# An Antibody Fv Against a Bacteriocin Immunity Protein: Mutations and Their Predicted Effects

One loop aspartate dominates this site: a tyrosine and two lysines from the antibody heavy chain all converge on it. It belongs to a bacteriocin immunity protein from Lewinellaceae, the target here. Such proteins protect bacteria from toxins of the kind they make themselves.

Target sequence: MSINEILQAQFLEVVENQLRMDDPAETRLTLERLEQAGYSRQDSKKMISACVAVAIADTLSSNEPFDEARYIKNLNRLPDLPE

Starting design, an antibody Fv: VH: QVQLVQSGAEVKKPGASVKVSCKASGFTFTSYYIHWVRQAPGQRLEWMGWIKPSTGKTIYDAKFQGRVTITRDTSASTAYMELSSLRSEDTAVYYCARSKDGILIFAVWGQGTLVTVSS VL: DIVMTQSPDSLAVSLGERATINCKSSQSFLPDDGESISVAWYQQKPGQPPKLLIYWNVFRYSGVPDRFSGSGSGTDFTLTISSLQAEDVAVYYCKQNSPSFTFGGGTKVEIK

Backbone model:
Amino acid sequence: MSINEILQAQFLEVVENQLRMDDPAETRLTLERLEQAGYSRQDSKKMISACVAVAIADTLSSNEPFDEARYIKNLNRLPDLPE
Amino acid sequence: QVQLVQSGAEVKKPGASVKVSCKASGFTFTSYYIHWVRQAPGQRLEWMGWIKPSTGKTIYDAKFQGRVTITRDTSASTAYMELSSLRSEDTAVYYCARSKDGILIFAVWGQGTLVTVSS
Amino acid sequence: DIVMTQSPDSLAVSLGERATINCKSSQSFLPDDGESISVAWYQQKPGQPPKLLIYWNVFRYSGVPDRFSGSGSGTDFTLTISSLQAEDVAVYYCKQNSPSFTFGGGTKVEIK
């Protein structure tokens, strides 16, 4: 299993933790929007996990916070790629 | 430097309440989550709940629901944990710890606060 | 709730030898995958808070010596200390990084 495959699984875990805690609520709202637009639940979570990756790309071991404002902005852009 | 500094040790009688503080420095308090975790002597660590300082939202573990209250003062960069109706089995070291959104890994911990409940 | 079961409860290892600590979860958390959870490993010395060693099963936290490594997936996870040092005498805990936030019971590591 490559480091990239491990990280992708962990970004999905982050999405699941946010859904279970319902925080930020925008994760659930975005999942609902994508499913209503016809994407599968799995594909929707995968797209959301890409936004997680961008929000923490510089911060895995650092003192930088999860960039929640950037994350929410990117969620609103889905299915377009996050910036 | 990034740190969480907790209030000092407490001695309480059964039935009383205790309020422990956790002051953040070296990072933006409202950009993280603060968790409370306790450890009774010789026992495993036990998660109690978290607060999102930016909104004040809390989630508590079912074991502590109804007895624990977690609050914060954003102007003081401080979180608080209050545990009521104390019993002898609540004797423990109480820790605060920091996490990020959905990343439930605790790299930054407070030094711990010993709460002793005895008659 | 997820139960995290560590083994052994205590472990005596000669200085410079390998120490191996196991952690087993009662279930997997990844709903679409159905097989993967992740753990973190913490070291705790008397009178101190836990110190993060390993996160997401395999990633060594900043400043942690190379002798510490994590492995495993599914429900079975391992912390390995490749060459035990005197300063490694501590209790080691695994923690599930998904809902319930549960810790293992701990493994006390001592010099033989």

Binder residues carry the prefix H: (heavy chain) or L: (light chain), numbered sequentially along each chain; residues without a prefix belong to the target. Every structure and every binding effect described here is computed, not measured.

The aspartate is Asp23. In the starting model, H:Tyr33 hydrogen-bonds to it, and H:Lys52 and H:Lys57 form salt bridges with it. Nearby, H:Trp50 and H:Ile59 cover Met21. The light chain lies along the target's helices, where L:Trp56, L:Val58 and L:Phe59 pack around Ile6 and Leu7, and L:Ser38 hydrogen-bonds to Gln10 and Glu13. Each round below is compared with the parent, meaning the best design up to that point.

## Tyrosine in place of H:Lys57, leucine in place of L:Phe29

This round places tyrosine at H:Lys57, in CDR-H2, and leucine at L:Phe29, in CDR-L1. The modelled interface deteriorates sharply, and the starting design remains the parent.

H:Lys57 forms a salt bridge with Asp23 and hydrogen-bonds to the backbone of Met21 and Asp22. The tyrosine still packs against Asp23 and reaches the backbone of Met21, but the salt bridge is gone. L:Phe29 has no lasting target contact, and neither does its replacement. Loss of a positive charge beside an acidic loop is a likely reason, though the two mutations are not separated.

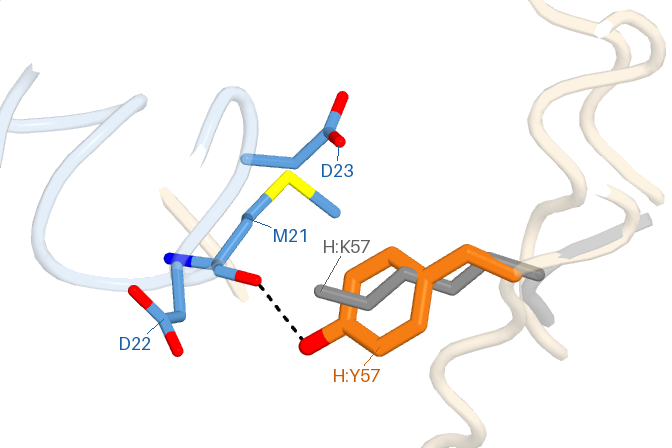
Tyrosine in place of H:Lys57, with target residues Met21, Asp22 and Asp23; the old side chain is gray, the new one orange and the target's residues blue. Throughout, dashed lines are the polar contacts of just the one model drawn; the text goes by what most predictions agree on, which may be fewer bonds.

## Aspartate in place of L:Ser38, serine in place of L:Pro99

Here aspartate replaces L:Ser38, in CDR-L1, and serine replaces L:Pro99, in CDR-L3. The result is a sharp deterioration of the modelled interface, so the parent is unchanged.

L:Ser38 hydrogen-bonds to Gln10 and Glu13, and its backbone also bonds to Glu13. The aspartate loses these bonds and sits against Glu13, acid against acid. L:Pro99 packs on Asn17 and Arg20, whereas the serine only grazes Arg20. Repulsion between like charges probably contributes, but the loss of the proline's packing may matter as well.

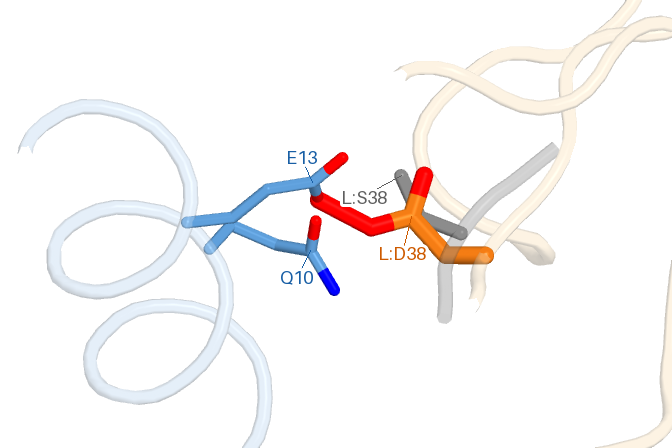
Aspartate in place of L:Ser38, with target residues Gln10 and Glu13.

## Alanine in place of L:Ser98

A single mutation puts alanine at L:Ser98, in CDR-L3. The modelled interface improves, and L:Ala98 is carried into the new parent.

The serine makes only light contact with Glu13, Asn17 and Arg20, and the alanine brushes Asn17 alone. Elsewhere, L:Asp33 gains a salt bridge with Lys45. The local contacts do not explain the gain; at most, they suggest that the serine's hydroxyl was doing little here.

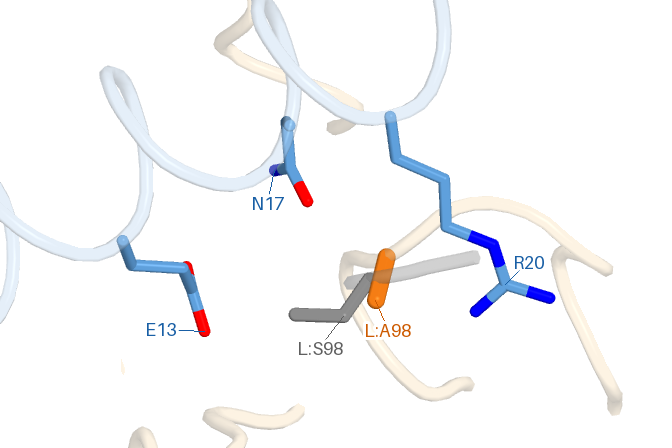
Alanine in place of L:Ser98, with target residues Glu13, Asn17 and Arg20.

## Threonine in place of L:Ser38, lysine in place of L:Arg60

This round returns to L:Ser38 with threonine and adds lysine at L:Arg60, in CDR-L2. The modelled interface again deteriorates sharply, and the parent stands.

Threonine keeps a hydrogen bond to Glu13 and packs against it, but the bond to Gln10 and the backbone bond to Glu13 both disappear. L:Arg60 merely skims Ser61, and the lysine has no lasting contact. Farther away, H:Ile103 loses its packing on Val14. The extra bulk of threonine may disturb a close fit, although the paired mutation leaves this uncertain.

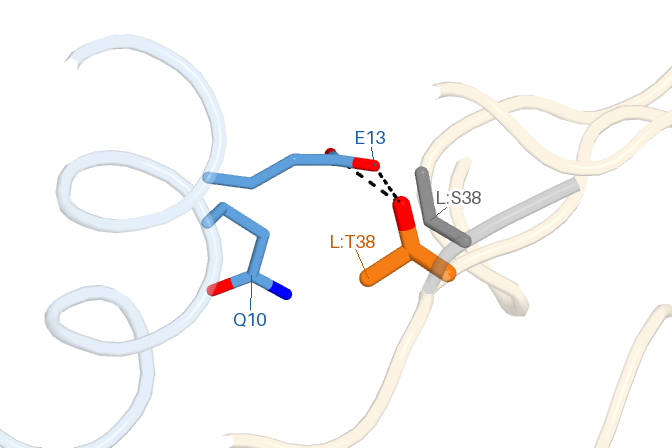
Threonine in place of L:Ser38, with target residues Gln10 and Glu13.

## Phenylalanine in place of H:Tyr33

Phenylalanine replaces H:Tyr33, in CDR-H1, as the only mutation. The modelled interface deteriorates, and the tyrosine is retained.

H:Tyr33 both packs on Asp23 and hydrogen-bonds to it. The phenylalanine packs on Asp23 and Met21 but cannot form that bond, and H:Ile59 loses its own contact with Met21. The likeliest reason is the missing hydroxyl, which leaves a polar partner unsatisfied.

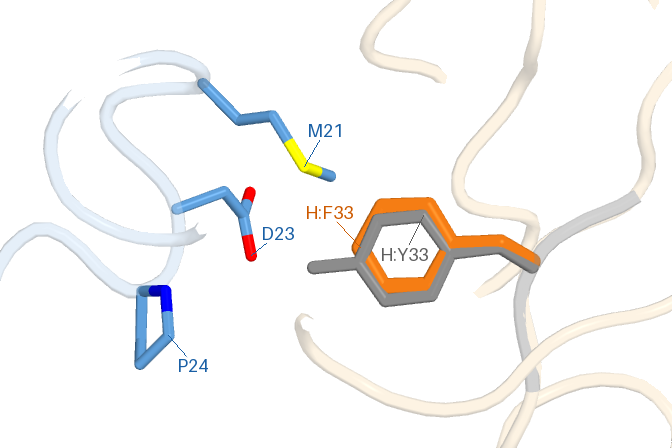
Phenylalanine in place of H:Tyr33, with target residues Met21, Asp23 and Pro24.

## Glutamine in place of H:Asp101, threonine in place of H:Ile105

Both mutations fall in CDR-H3: glutamine at H:Asp101 and threonine at H:Ile105. The modelled interface improves, and both are carried forward.

H:Asp101 packs on Phe66 but lies near Glu68, another acid. Glutamine keeps the packing and hydrogen-bonds to Glu68. The threonine gives up the isoleucine's packing on Leu60, and several contacts are lost elsewhere, including those of H:Val2 and H:Arg98 with Asn63. Removing a negative charge near Glu68 plausibly helps, but the round does not show how much each mutation contributes.

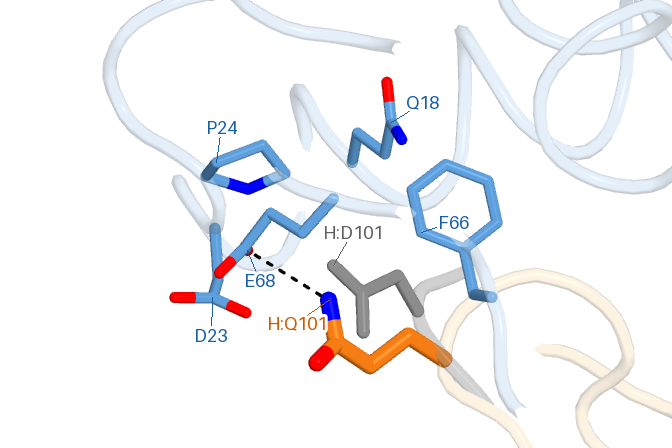
Glutamine in place of H:Asp101, with target residues Gln18, Asp23, Pro24, Phe66 and Glu68.

## Tyrosine in place of H:Lys100, arginine in place of L:Ala98

Tyrosine replaces H:Lys100, in CDR-H3, and arginine replaces L:Ala98, in CDR-L3. The modelled interface improves once more, and both mutations enter the parent.

H:Lys100 hydrogen-bonds to the backbone of Thr59 and Glu64. The tyrosine instead packs across Thr59, Asn63, Glu64 and Pro65 and bonds to the backbone of Asn63. L:Arg98 forms a salt bridge with Glu13, where the alanine had only light contact, though it also lies close to the like-charged Arg20. H:Gln101 loses its bond to Glu68. A broad aromatic ring suits the packing surface at H:100, and a positive charge suits Glu13; either or both could account for the gain.

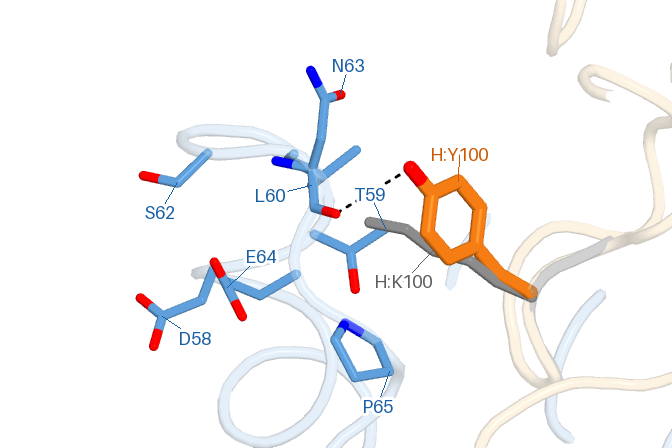
Tyrosine in place of H:Lys100, with target residues Asp58, Thr59, Leu60, Ser62, Asn63, Glu64 and Pro65.

## Serine in place of H:Trp50, aspartate in place of L:Asn57

Serine takes the place of H:Trp50, in CDR-H2, and aspartate that of L:Asn57, in CDR-L2. The modelled interface deteriorates sharply; neither mutation is kept.

H:Trp50 packs on Met21 and Asp23, while the serine has no lasting contact with the target. H:Leu104 also comes away from Met21. At L:57, both the old and new residues only skim Gln10. The loss of a large aromatic surface over Met21 is the more visible change, but the aspartate's share is not isolated.

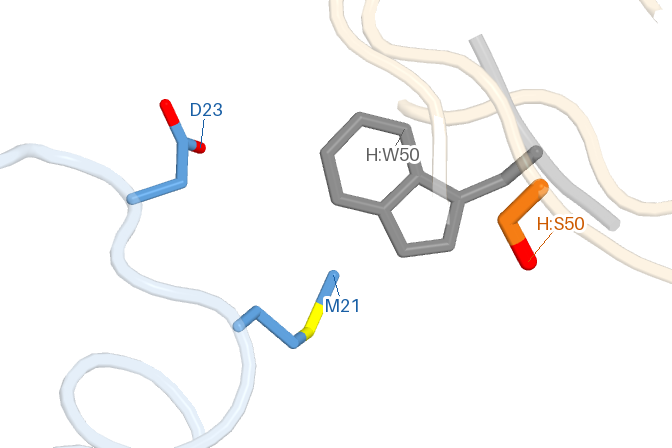
Serine in place of H:Trp50, with target residues Met21 and Asp23.

## Isoleucine in place of H:Ser31

Isoleucine replaces H:Ser31, in CDR-H1, on its own. The modelled interface deteriorates sharply, and the serine stays.

Both residues pack on Pro65, and no other contact changes. The contacts therefore do not explain the size of this effect, and a greasy side chain beside a proline is not, by itself, an obvious problem.

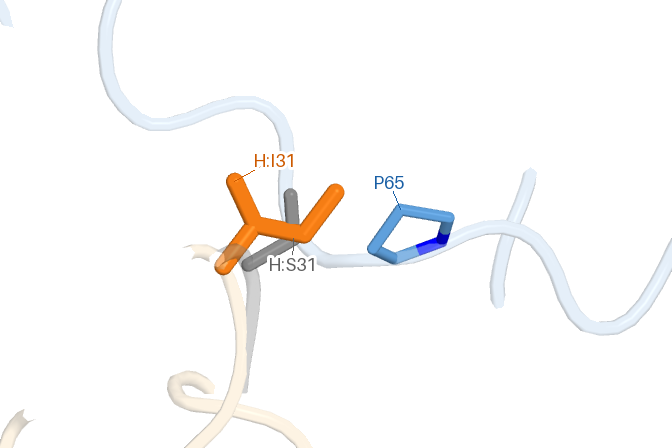
Isoleucine in place of H:Ser31, with target residue Pro65.

## Asparagine in place of H:Gln101, serine in place of L:Arg98

This round sets asparagine at H:Gln101, in CDR-H3, and serine at L:Arg98, in CDR-L3. The modelled interface deteriorates sharply, leaving the parent as it was.

The asparagine looks busy: it keeps Phe66, packs on Gln18, and hydrogen-bonds to Gln18 and Glu68. The serine, however, only touches Asn17 lightly, giving up the arginine's salt bridge with Glu13. H:Tyr100 also loses its contacts with Asn63. The lost charge pairing may be part of the reason, but the two mutations cannot be told apart.

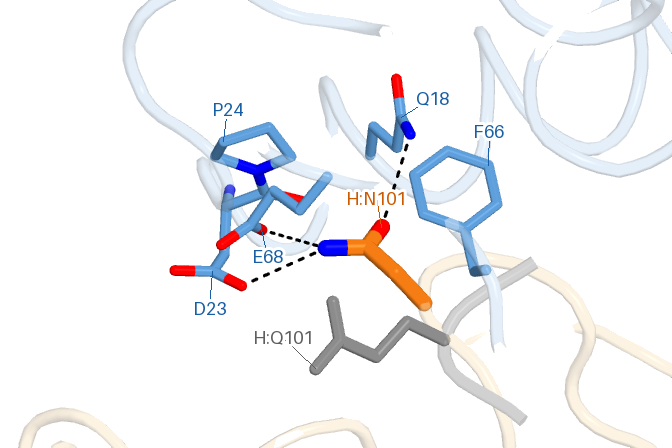
Asparagine in place of H:Gln101, with target residues Gln18, Asp23, Pro24, Phe66 and Glu68.

## Aspartate in place of L:Ser38, asparagine in place of L:Ser62

Aspartate appears again at L:Ser38, in CDR-L1, now with asparagine at L:Ser62, in CDR-L2. The modelled interface deteriorates, and L:Ser38 remains.

The serine's hydrogen bonds to Gln10 and Glu13 vanish, and the aspartate only grazes those residues. At L:62, light contact with Asn63 is the same before and after. An acid facing Glu13 is again the probable difficulty, with the second mutation as a caveat.

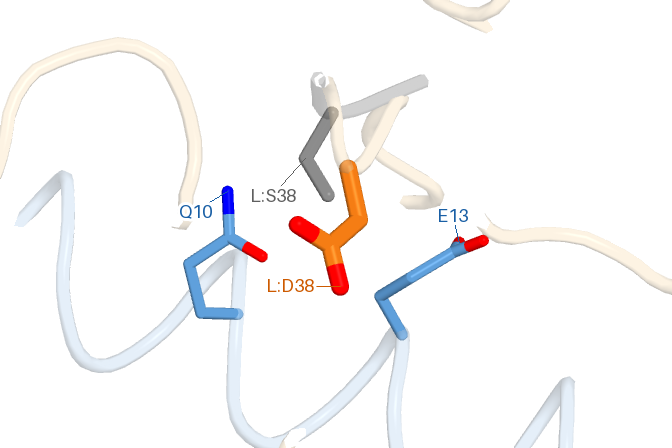
Aspartate in place of L:Ser38, with target residues Gln10 and Glu13.

## Isoleucine in place of L:Arg98, lysine in place of L:Pro99

Two neighbours in CDR-L3 change together: isoleucine at L:Arg98 and lysine at L:Pro99. The modelled interface deteriorates sharply, and the parent is kept.

Isoleucine packs on Glu13 but cannot replace the arginine's salt bridge. The proline's packing on Met21 is lost, and the lysine barely meets Arg20. Swapping a charged partner for a greasy one beside Glu13 is a plausible cause, though the change at L:Pro99 may weigh as much.

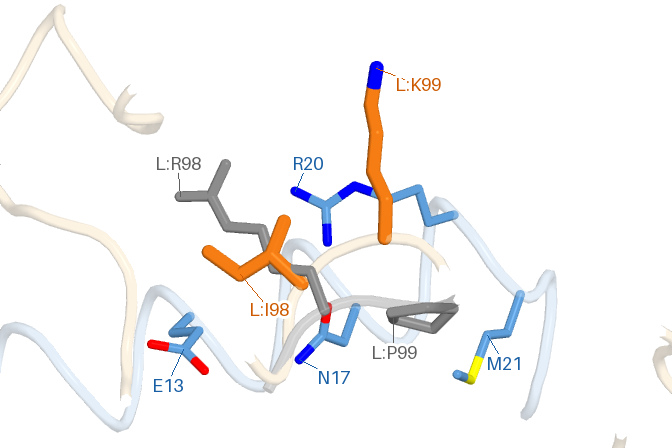
Isoleucine in place of L:Arg98 and lysine in place of L:Pro99, with target residues Glu13, Asn17, Arg20 and Met21.

## Phenylalanine in place of H:Tyr32

Phenylalanine replaces H:Tyr32, in CDR-H1, next to H:Tyr33. The modelled interface holds level, and the parent keeps its tyrosine.

In this parent, H:Tyr32 packs on Pro65 and makes no hydrogen bond to the target; the phenylalanine packs there too. The hydroxyl therefore seems dispensable here, because the ring makes the contact.

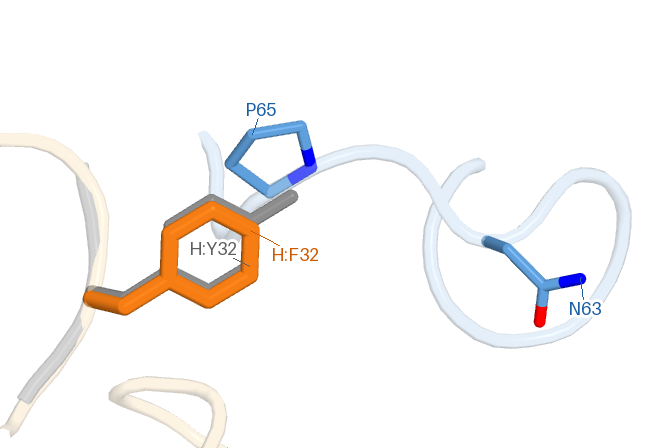
Phenylalanine in place of H:Tyr32, with target residues Asn63 and Pro65.

## Proline in place of L:Ser36

Proline replaces L:Ser36, in CDR-L1. The modelled interface is essentially unchanged, and the mutation is not carried forward.

The serine lightly touches Ala9, Gln10 and Glu13; the proline touches only Glu13. Around it, contacts are traded: L:Arg98 loses its salt bridge with Glu13 and its packing on Arg20, while L:Leu30 and the backbone of L:Pro31 pick up Arg20. These losses and gains may roughly cancel.

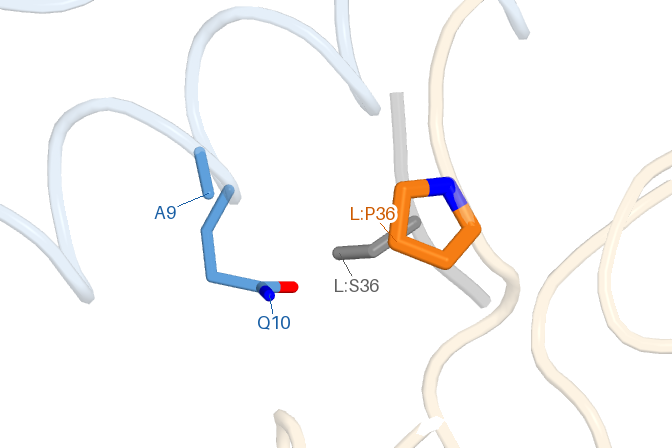
Proline in place of L:Ser36, with target residues Ala9 and Gln10.

## Tyrosine in place of H:Gly102

Tyrosine replaces H:Gly102, in CDR-H3. The modelled interface deteriorates, and the glycine is kept.

The glycine only skims Val14, Ile56 and Phe66. The tyrosine packs widely, on Gln18, Asp23, Pro24, Phe66 and Glu68, and hydrogen-bonds to Asp23 and Glu68. Yet H:Gln101 loses Phe66 and H:Tyr33 loses Met21. A likely reason is that so large a side chain displaces its neighbours, at a cost its own contacts do not repay.

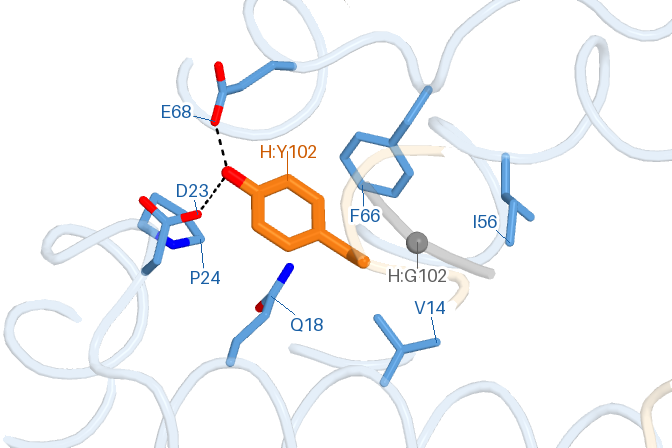
Tyrosine in place of H:Gly102, with target residues Val14, Gln18, Asp23, Pro24, Ile56, Phe66 and Glu68.

## Asparagine in place of H:Ile103

Asparagine replaces H:Ile103, in CDR-H3. The modelled interface deteriorates, and the isoleucine stays.

H:Ile103 packs on Ile56 and Thr59. The asparagine barely reaches Ile56, and although H:Tyr100 gains a hydrogen bond to Asn63, this does not make up the difference. A polar amide is probably a poor match for a surface that favours a greasy side chain.

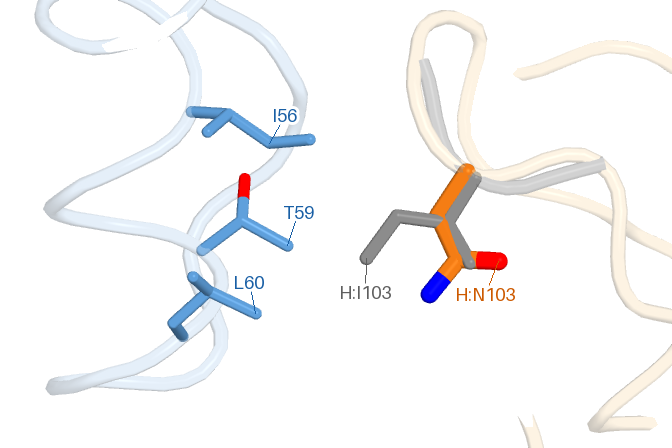
Asparagine in place of H:Ile103, with target residues Ile56, Thr59 and Leu60.

## The best design

The overall best is the parent carrying H:Tyr100, H:Gln101, H:Thr105 and L:Arg98. Its modelled interface is far better than that of the starting design.

Final design: VH: QVQLVQSGAEVKKPGASVKVSCKASGFTFTSYYIHWVRQAPGQRLEWMGWIKPSTGKTIYDAKFQGRVTITRDTSASTAYMELSSLRSEDTAVYYCARSYQGILTFAVWGQGTLVTVSS VL: DIVMTQSPDSLAVSLGERATINCKSSQSFLPDDGESISVAWYQQKPGQPPKLLIYWNVFRYSGVPDRFSGSGSGTDFTLTISSLQAEDVAVYYCKQNRPSFTFGGGTKVEIK

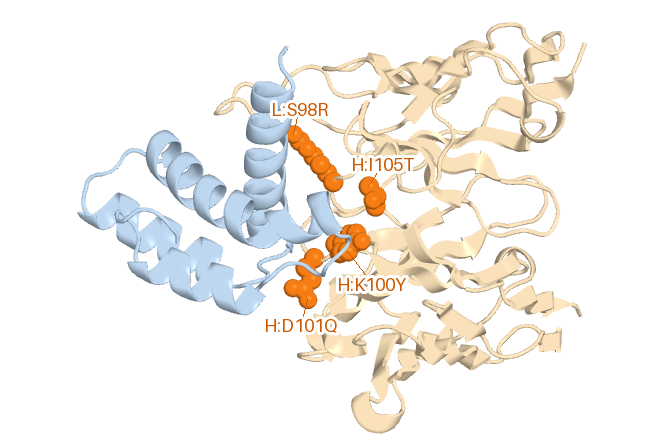
The whole final complex, with the target in pale blue, the binder in pale orange and the side chains that differ from the start as orange spheres.

## What this target wants from a binder

The predictions favor a heavy chain that answers the acidic loop with positive charge and a tyrosine hydroxyl. H:Tyr33 has the clearest support, since removing its hydroxyl alone weakens the modelled interface. Lysine looks preferable at H:57, although its replacement was tried only alongside another mutation. H:Lys52, which bridges Asp23 and Glu68, was never varied.

Beside that loop, Met21 appears to want a broad aromatic such as H:Trp50, again with the doubt of a paired change. Ile56 and Thr59 favor a greasy residue at H:103. Around Pro65, an aromatic ring serves at H:32 with or without its hydroxyl, and tyrosine is promising at H:100. Serine is favored at H:31, for reasons the contacts do not reveal.

Along the helices, L:38 favors a small serine able to hydrogen-bond; both aspartate and threonine fare worse there, always in company. At L:98, alanine improves on serine by itself, and arginine arrives with a further gain shared with H:Tyr100. Its salt bridge with Glu13 is attractive but not proven essential, because the proline at L:36 breaks it without a net loss. Proline is the safer choice at L:99.

Three things are best avoided: acids facing Glu13 or Glu68, polar replacements on the greasy patches, and bulk at H:Gly102. That last position carries the broadest lesson: new contacts help only if the neighbouring ones survive.